# Edits to an antibody Fv designed against ribosomal protein bS16

The target was small ribosomal subunit protein bS16.

Target sequence: MLKIRLARGGAKKRPFYSIVVTDSRNPRDGRFLEKLGTYNPMLARDHADRITLNDERATHWLKFGAQPTDRVARFLADRGLRAPVVHKETPKQSAPKAKAQERAKAAADAA

Starting Fv, numbered sequentially along each chain: VH: EVQLVQSGAEVKKPGASVKVSCKASGFTFSDSDVHWVRQRPGQGLEWIGWIIPSTRYAMFDPKFQGKARITVDASISTAYLELSRLRSDDTAVYYCSRYWLEYWGQGTLVTVSS VL: AVVMTQTPLSLPVTLGQPASISCKSSQSLLNSNGNNNLNWFQQRPGQSPKRLIYLDSSRSSGVPDRFSGSGSGTDFTLKISRVEAEDLGVYYCWQILNLRGTFGQGTKLEIK

Predicted starting complex, target first:
């Protein structure tokens, strides 16, 4: 099974993650197929470099069946690359892409 | 636009090696997989193997394991297929392909004859 | 290894008529997203292969809508609703389950 997951790096109290594609049938030695980006939890939530991602490569792997872990799925949904996770709620409440688009439009209109 | 341009035709003796190149333009080299596919005269497509350039993760069809080697040189946006211990039945057109076989090179004829 | 079996190997057609090509896999191609990861390729005489269909039924860019793919798990079909002269050539199915790819043997589409 192909997965998109976080791979921990960084110092003991300063975590830094790579966002990677892996094959769950080959979990040993931290081997992965491709690095898609990074996640730095030490940066502020609105910092541009908190999450970096190659959108084209992420879209490719999602298209061909890679299953993101819960945290990665949230990152992808926030970037509009995956539908939001629906937890038996109305899709409108659980569609942050739609809300993000509305906020971006409102900000552009205010400018 | 996206282009994959392969090296020219080769003529080899049995037992020799050959190295075919595939140069990419129109997208970032490390952004996609590289596959190699051969087609022997009058026959169908045979998948050889693939590599992810950024991590060098590679996988081969078992019948090419130990015979084929796939390498990359990102500085010139080029991937290579190397075949060793050539036999006459390795005579084929060899294609490179990228982005899950969406983009294809023009093919390289390798002829192995005594 | 996953074996891909195409039928027929040769398909004589009349221009303007429909054509249908079958591909069977020895293992399910259903991925974790519920999509079948089965691909169809066309190779016209003297040309490089061209991808027509990915994920069982999604057309690649620039592929006419007369081409359609369908299937379930192990059984897949490529249909051409109305064969045109430019459609003559050989058609292949392809899979990459467990990161190792396999083509079917090919189906030659030719004039009766």
């Amino acid at each position: 099974m192909l997965k998109i997951r976080l791979a921990r790096g960084g110092a003991k109290k300063r975590p830094f993650y790579s966002i990677v594609v892996t094959d769950s049938r080959n979990p040993r030695d931290g081997r992965f197929l491709e690095k898609l980006g990074t996640y730095n939890p030490m940066l502020a939530r609105d910092h541009a470099d908190r999450i970096t991602l190659n959108d084209e490569r992420a879209t490719h792997w999602l298209k061909f069946g890679a299953q993101p872990t819960d945290r990665v799925a949230r990152f992808l949904a926030d970037r509009g690359l995956r539908a939001p996770v629906v937890h038996k709620e109305t899709p409108k409440q659980s569609a942050p892409k739609a809300k993000a688009q509305e906020r971006a439009k409102a900000a552009a209109d205010a400018a | 636009e996206v282009q994959l341009v392969q090296s020219g035709a080769e003529v080899k003796k049995p037992g020799a090696s050959v190295k075919v190149s595939c140069k990419a333009s129109g997208f970032t080299f490390s952004d996609s997989d590289v596959h190699w596919v051969r087609q022997r005269p009058g026959q169908g497509l045979e998948w050889i193997g693939w590599i992810i350039p950024s991590t060098r993760y590679a996988m081969f069809d078992p019948k090419f394991q130990g015979k084929a080697r796939i390498t990359v040189d990102a500085s010139i946006s080029t991937a290579y297929l190397e075949l060793s211990r050539l036999r006459s039945d390795d005579t084929a057109v060899y294609y490179c392909s990228r982005y899950w076989l969406e983009y294809w090179g023009q093919g390289t004829l390798v002829t192995v004859s005594s | 290894a996953v074996v891909m079996t195409q039928t027929p190997l040769s398909l004589p057609v009349t221009l303007g008529q429909p054509a249908s090509i079958s591909c069977k896999s020895s293992q399910s191609l259903l991925n974790s997203n519920g999509n079948n990861n089965l691909n169809w390729f066309q190779q016209r005489p003297g040309q490089s292969p061209k991808r027509l269909i990915y994920l069982d039924s999604s057309r690649s860019s620039g592929v006419p809508d007369r081409f359609s793919g369908s299937g379930s798990g192990t059984d897949f079909t490529l249909k051409i609703s109305r064969v045109e002269a430019e459609d003559l050539g050989v058609y292949y199915c392809w899979q990459i389950l467990n990161l190792r790819g396999t083509f079917g043997q090919g189906t030659k589409l030719e004039i009766k």

All structures and binding outcomes were predictions from scoring computer-generated interfaces, not measurements.

1. Phenylalanine in place of heavy-chain Trp100, in CDR-H3, gave a poorer predicted binder than the starting design, which remained the incumbent. The tryptophan had packed against target His60, Trp61 and Phe64. Its larger ring may have covered this aromatic helical patch better, but the candidate could not be placed reliably enough to compare contacts.

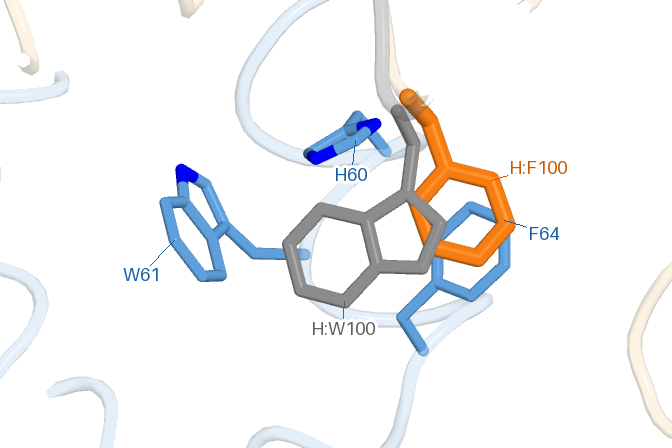
Phenylalanine (orange) in place of heavy-chain Trp100 (gray), overlaid on the incumbent's pose, with target His60, Trp61 and Phe64 (blue). Here and below, any dashes link polar atoms that lie close in one sampled model; the text counts only contacts that most of the models share.

2. This candidate had tyrosine in place of both heavy-chain Asp33 (CDR-H1) and Ile52 (CDR-H2), and histidine in place of light-chain Asn31 (CDR-L1). It scored far below the incumbent. The aspartate had grazed target Arg57 and His60, the isoleucine had rested on target Leu33, Glu34 and Trp61, and the asparagine had met target Gly65. The bulkier rings may have crowded the interface, although no dependable pose emerged and no single edit could be blamed.

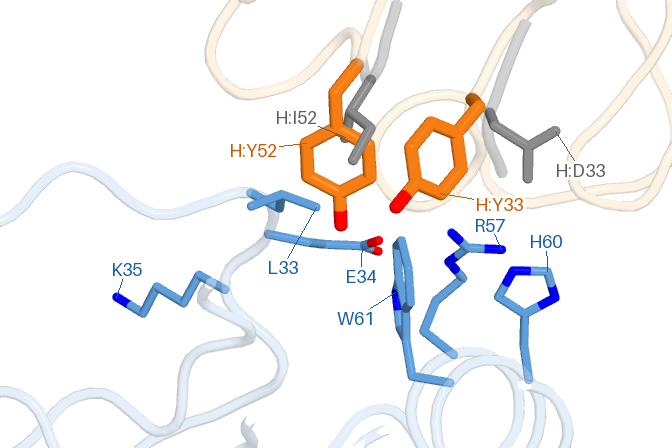
Tyrosines in place of heavy-chain Asp33 and Ile52, overlaid on the incumbent's pose, with target Leu33, Glu34, Arg57, His60 and Trp61.

3. With asparagine in place of heavy-chain Asp31, in CDR-H1, the modelled interaction got stronger, and the candidate became the incumbent. The aspartate had sat close to target Glu56, another negative charge. The neutral, similarly sized asparagine probably relieved that repulsion, while its backbone kept the hydrogen bond to target Arg57. The gain came despite light-chain Tyr54 losing its packing against target Phe64.

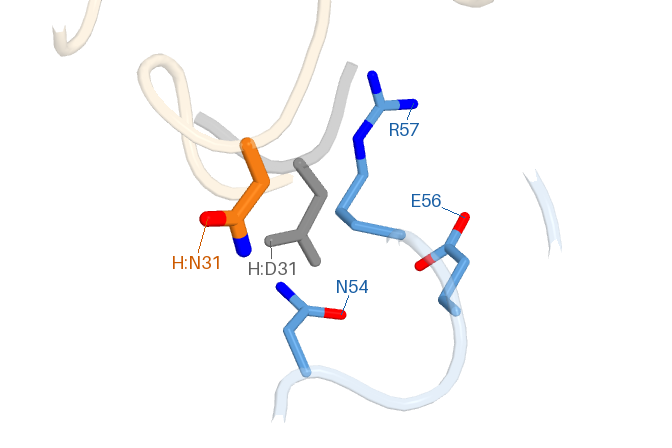
Asparagine in place of heavy-chain Asp31, with target Asn54, Glu56 and Arg57.

4. Tyrosine in place of heavy-chain Asn31 was combined with threonine in place of heavy-chain Tyr99 (CDR-H3) and isoleucine in place of light-chain Leu99 (CDR-L3). The candidate was expected to be a weaker binder and was set aside. The new tyrosine kept the backbone hydrogen bond to target Arg57 and added packing there. However, the threonine gave up marginal contacts with target Glu56 and Arg57, and the isoleucine held target Leu2 but lost Leu33. Light-chain Tyr54 gained packing on target Lys63, while light-chain Ser32 lost a hydrogen bond to target Gln67. The effects of the edits could not be separated.

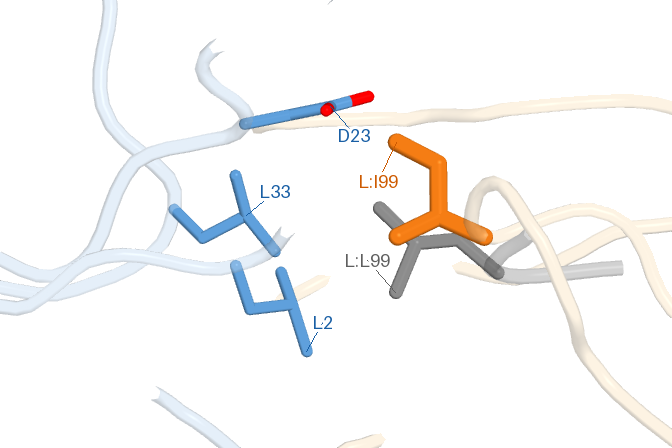
Isoleucine in place of light-chain Leu99, with target Leu2, Asp23 and Leu33.

5. Proline in place of light-chain Asn31 scored below the incumbent. The packing on target Gly65 disappeared and the Fv shifted. Light-chain Ser32 and Asn33 lost their hydrogen bonds to the backbone of target Gly65 and Leu62, respectively, although the latter light-chain residue gained packing on target Gln67. Proline's constrained backbone may have distorted CDR-L1 at this position.

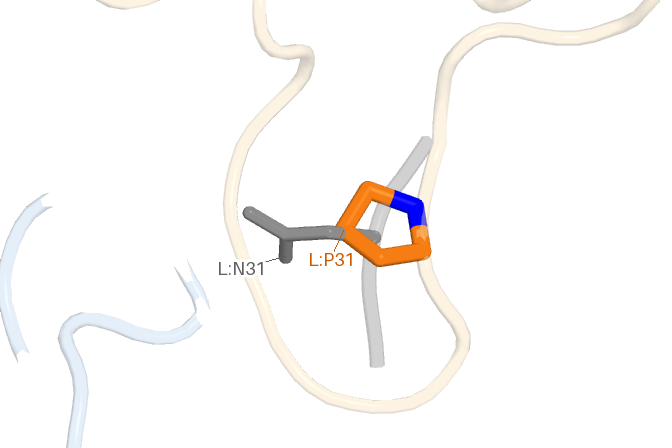
Proline in place of light-chain Asn31, with the incumbent overlaid on the new pose and no target residue near enough to draw.

6. The candidate with proline in place of light-chain Ser32, also in CDR-L1, was predicted to bind more tightly and became the incumbent. Proline preserved the packing on target Gln67 but gave up the serine's hydrogen bonds to that residue and to the backbone of target Gly65. In exchange, light-chain Asn31 and Asn33 formed hydrogen bonds to the backbone of target Phe64 and Lys63, respectively. Here the ring plausibly favored a loop shape that presented the flanking asparagines well.

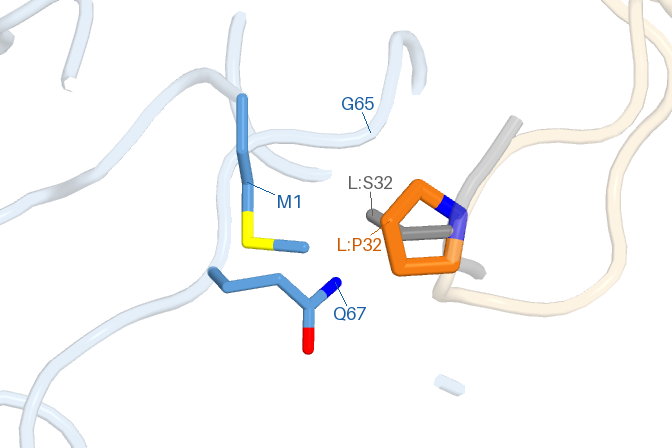
Proline in place of light-chain Ser32, with target Met1, Gly65 and Gln67.

7. Threonine in place of heavy-chain Ser32 (CDR-H1) came with serine in place of heavy-chain Thr55 (CDR-H2) and tyrosine in place of light-chain Asn35 (CDR-L1). The result was a better predicted binder, and all three edits were carried forward. The new threonine lost a faint contact with target Arg57. The serine stopped packing on target Leu33 but hydrogen-bonded to the backbone of target Phe32 as well as Leu33. The tyrosine packed against target Lys63, replacing a hydrogen bond to its backbone. As the pose shifted, light-chain Asn31 took over from light-chain Asn33 in bonding to that backbone, and Asn33 reached target Gly65 and the backbone of target Ala66. Heavy-chain Trp50 left target Trp61, and light-chain Leu55 left target Phe64. Better backbone pairing may have helped, but the credit belonged to the combination.

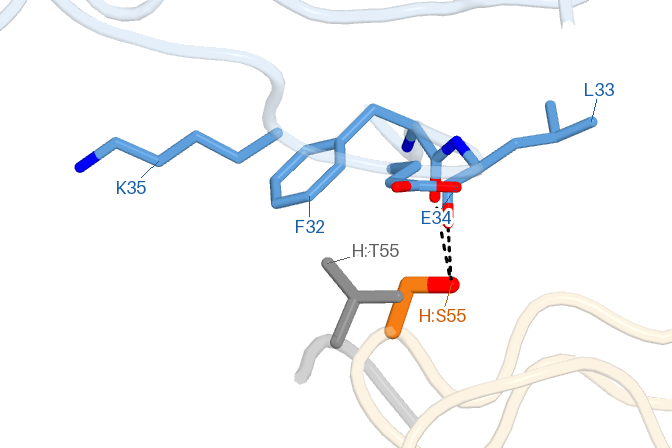
Serine in place of heavy-chain Thr55, with target Phe32, Leu33, Glu34 and Lys35.

8. Asparagine in place of light-chain Ser58, in CDR-L2, left the modelled interaction essentially unchanged, so the incumbent stayed. Neither side chain made a persistent contact with the target, which probably explained the tolerance.

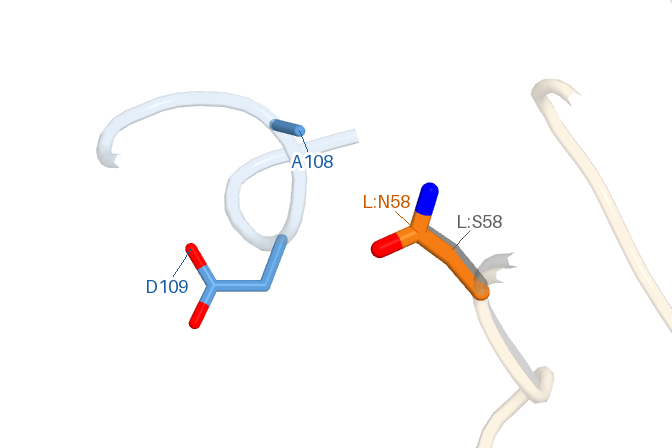
Asparagine in place of light-chain Ser58, with the incumbent overlaid on the new pose, alongside target Ala108 and Asp109.

9. Glutamate in place of heavy-chain Ser55 produced a far poorer predicted binder and was not kept. The serine had nestled against target Phe32 and hydrogen-bonded to the backbone of target Phe32 and Leu33. A long, charged side chain presumably did not suit so close an approach, though no trustworthy pose was available to confirm this.

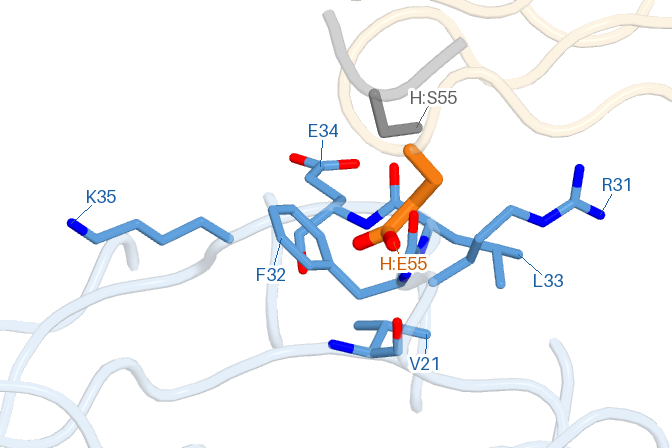
Glutamate in place of heavy-chain Ser55, overlaid on the incumbent's pose, with target Arg31, Phe32, Leu33 and Glu34.

10. With alanine in place of light-chain Leu55, in CDR-L2, the candidate scored far below the incumbent. Leucine had packed against target Lys63, whereas alanine made no lasting contact. The Fv moved, and heavy-chain Ile52 came away from target Trp61, although light-chain Leu99 gained contact with target Asp23. The leucine's nonpolar bulk seemed to help set the position of both chains.

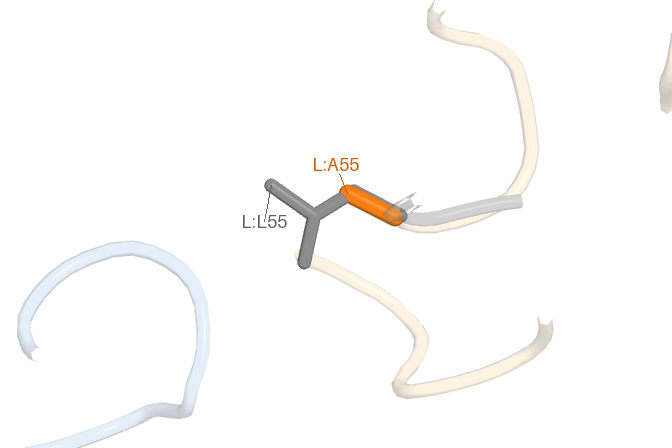
Alanine in place of light-chain Leu55, with the incumbent overlaid on the new pose and no target residue near enough to draw.

11. Threonine in place of light-chain Asn33, in CDR-L1, weakened the modelled interaction, and the incumbent stood. Threonine kept the hydrogen bonds to target Gln67 and the backbone of target Leu62, and it added packing on that leucine. It lost the packing on target Gly65 and the bond to the backbone of target Ala66. A short, branched side chain apparently could not span the site as the amide had.

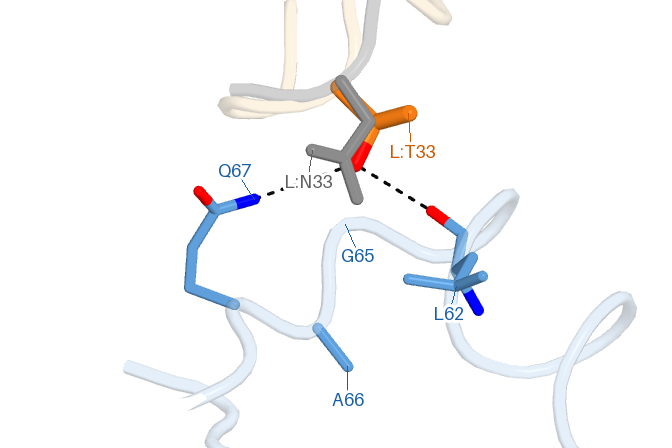
Threonine in place of light-chain Asn33, with target Leu62, Gly65, Ala66 and Gln67.

12. The candidate carrying histidine in place of heavy-chain Tyr57, in CDR-H2, was predicted to bind more weakly and was dropped. Tyrosine had lain against both target Arg31 and Leu33, but histidine reached only the leucine. Arginine often packs favorably on a tyrosine ring, and the smaller, more polar imidazole was probably a less suitable partner.

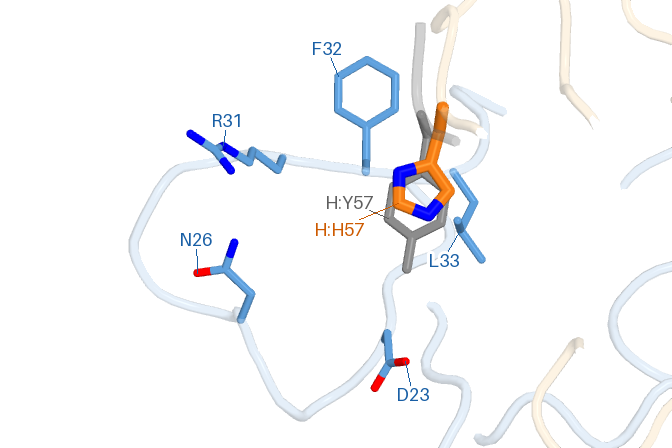
Histidine in place of heavy-chain Tyr57, with target Arg31, Phe32 and Leu33.

13. Glutamate in place of light-chain Tyr35 gave a poorer predicted binder than the incumbent. Despite its complementary charge, glutamate only brushed target Lys63, against which the tyrosine had packed. The pose shifted, costing light-chain Asn31 its bond to that lysine's backbone and light-chain Asn33 its contacts with target Gly65 and Ala66. New packing of light-chain Leu55 on target Phe64 and light-chain Leu99 on target Asp23 did not compensate. A broad surface against the lysine seemed more useful than an opposite charge.

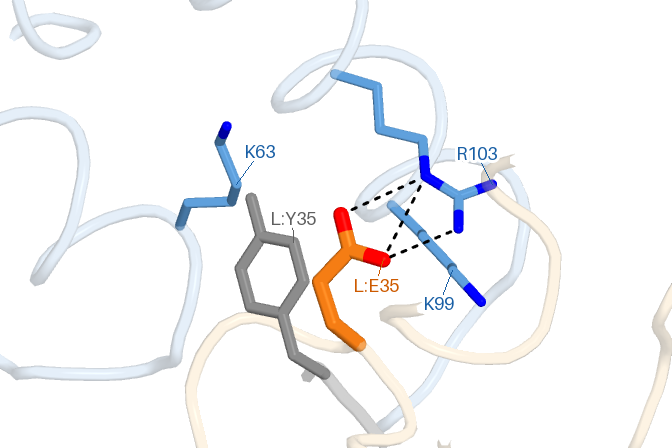
Glutamate in place of light-chain Tyr35, with the incumbent overlaid on the new pose, alongside target Lys63, Lys99 and Arg103.

14. This candidate had aspartate in place of heavy-chain Ser55, leucine in place of heavy-chain Ala58 (CDR-H2) and phenylalanine in place of light-chain Tyr35. It was expected to be a much weaker binder than the incumbent. The edits removed the hydroxyl beside target Phe32 and Leu33, enlarged a residue that had skimmed target Arg31, and altered the ring on target Lys63. Without a reliable pose, the contacts could not show which mattered.

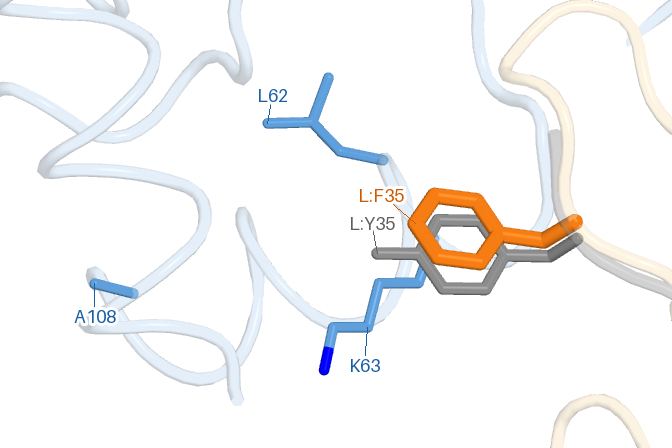
Phenylalanine in place of light-chain Tyr35, with target Leu62, Lys63 and Ala108.

15. Aspartate in place of heavy-chain Ser55, as the only edit, scored far below the incumbent and again yielded no credible pose. This edit was therefore sufficient for a large loss, leaving its companions in candidate 14 unresolved. A carboxylate cannot donate a hydrogen bond as a hydroxyl can, and its charge was probably costly to bury against the backbone of target Phe32 and Leu33.

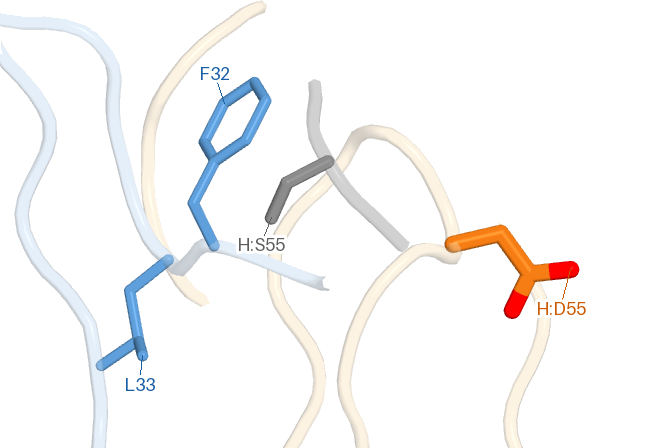
Aspartate in place of heavy-chain Ser55, overlaid on the incumbent's pose, with target Phe32 and Leu33.

16. With aspartate in place of light-chain Asn33, the modelled interaction got much weaker, and the edit was discarded. The hydrogen bond to target Gln67 survived, but those to the backbone of target Leu62 and Ala66 vanished, as did the packing on target Gly65. In the altered pose, light-chain Tyr35 left target Lys63 and light-chain Asn37 left target Phe64, while light-chain Leu99 met target Asp23. Because aspartate closely matches asparagine in shape, the likely cause was the exchange of a hydrogen-bond donor for a negative charge near backbone carbonyls.

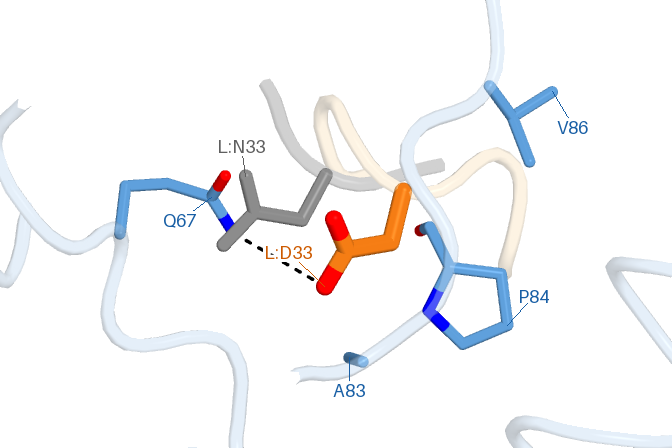
Aspartate in place of light-chain Asn33, with the incumbent overlaid on the new pose, alongside target Gln67, Ala83, Pro84 and Val86.

17. Phenylalanine in place of heavy-chain Trp100 was joined by leucine in place of light-chain Asn37 (CDR-L1) and isoleucine in place of light-chain Arg100 (CDR-L3). The candidate scored about level with the incumbent, which was retained. Phenylalanine packed on target His60 and Phe64 but lost the hydrogen bond to the histidine and the contact with target Trp61. The leucine maintained packing on target Phe64, and neither residue at light-chain position 100 steadily engaged the target. New contacts of light-chain Asn33 with target Pro84 and light-chain Leu99 with target Asp23 may have offset the losses. The incumbent had also changed since candidate 1, so the source of this tolerance was uncertain.

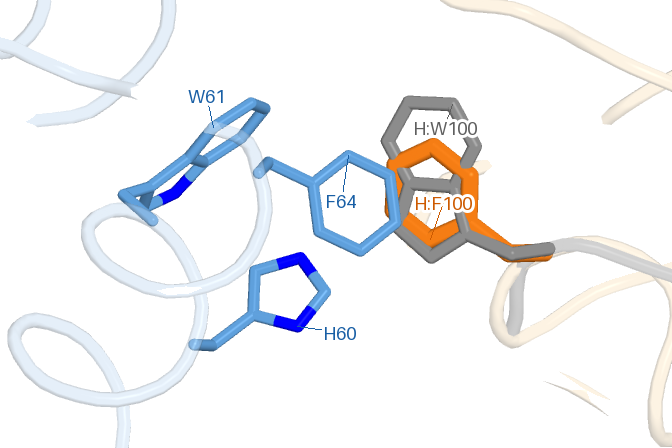
Phenylalanine in place of heavy-chain Trp100, with target His60, Trp61 and Phe64.

18. The candidate with lysine in place of heavy-chain Ser55 was predicted to bind far more weakly than the incumbent. Lysine kept none of the serine's contacts with target Phe32 and Leu33, and new packing of heavy-chain Arg56 on target Phe32 did not make up for them. Together with the glutamate and aspartate results, this suggested a need for a small, neutral hydrogen-bonding residue rather than a charge of either sign.

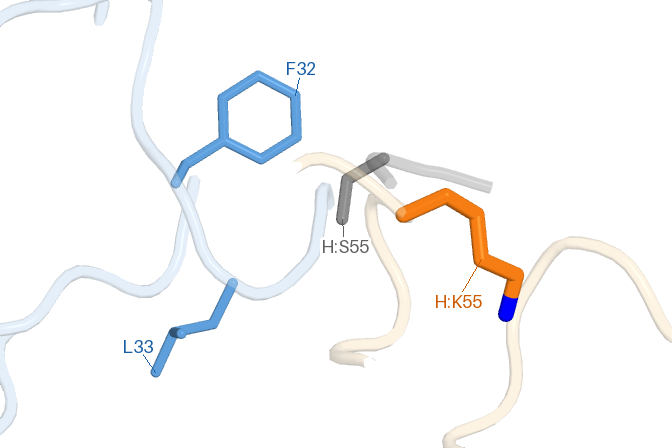
Lysine in place of heavy-chain Ser55, with target Phe32 and Leu33.

The best design overall was candidate 7, which differed from the start by heavy-chain Asn31, Thr32 and Ser55 and light-chain Pro32 and Tyr35. It was a far better predicted binder than the starting Fv, and its interface was modelled with moderate confidence.

Final Fv: VH: EVQLVQSGAEVKKPGASVKVSCKASGFTFSNTDVHWVRQRPGQGLEWIGWIIPSSRYAMFDPKFQGKARITVDASISTAYLELSRLRSDDTAVYYCSRYWLEYWGQGTLVTVSS VL: AVVMTQTPLSLPVTLGQPASISCKSSQSLLNPNGYNNLNWFQQRPGQSPKRLIYLDSSRSSGVPDRFSGSGSGTDFTLKISRVEAEDLGVYYCWQILNLRGTFGQGTKLEIK

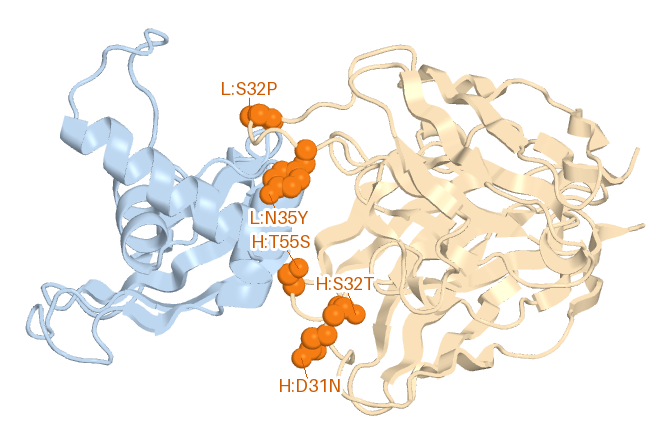
The whole final complex, with the target in pale blue, the binder in pale orange and side chains that differed from the start as orange spheres.

The predictions favored neutral side chains that hydrogen-bonded to the target's backbone, flanked by aromatic and aliphatic packing. Along target Arg31 to Leu33, this meant a small hydroxyl residue at heavy-chain position 55 and tyrosine at 57, with heavy-chain Trp50 and Ile52 also covering the leucine. The helical patch of target His60, Trp61 and Phe64 suited a large aromatic at heavy-chain position 100, where phenylalanine matched tryptophan only alongside other edits. Along target Leu62 to Gln67, the models preferred asparagines at light-chain positions 31 and 33 with proline between them, and light-chain Tyr35 and Leu55 against target Lys63. Near target Glu56, they preferred an amide to an acid at heavy-chain position 31. Among single edits, they most strongly disfavored a charge at heavy-chain position 55, aspartate at light-chain position 33 and truncation of light-chain Leu55.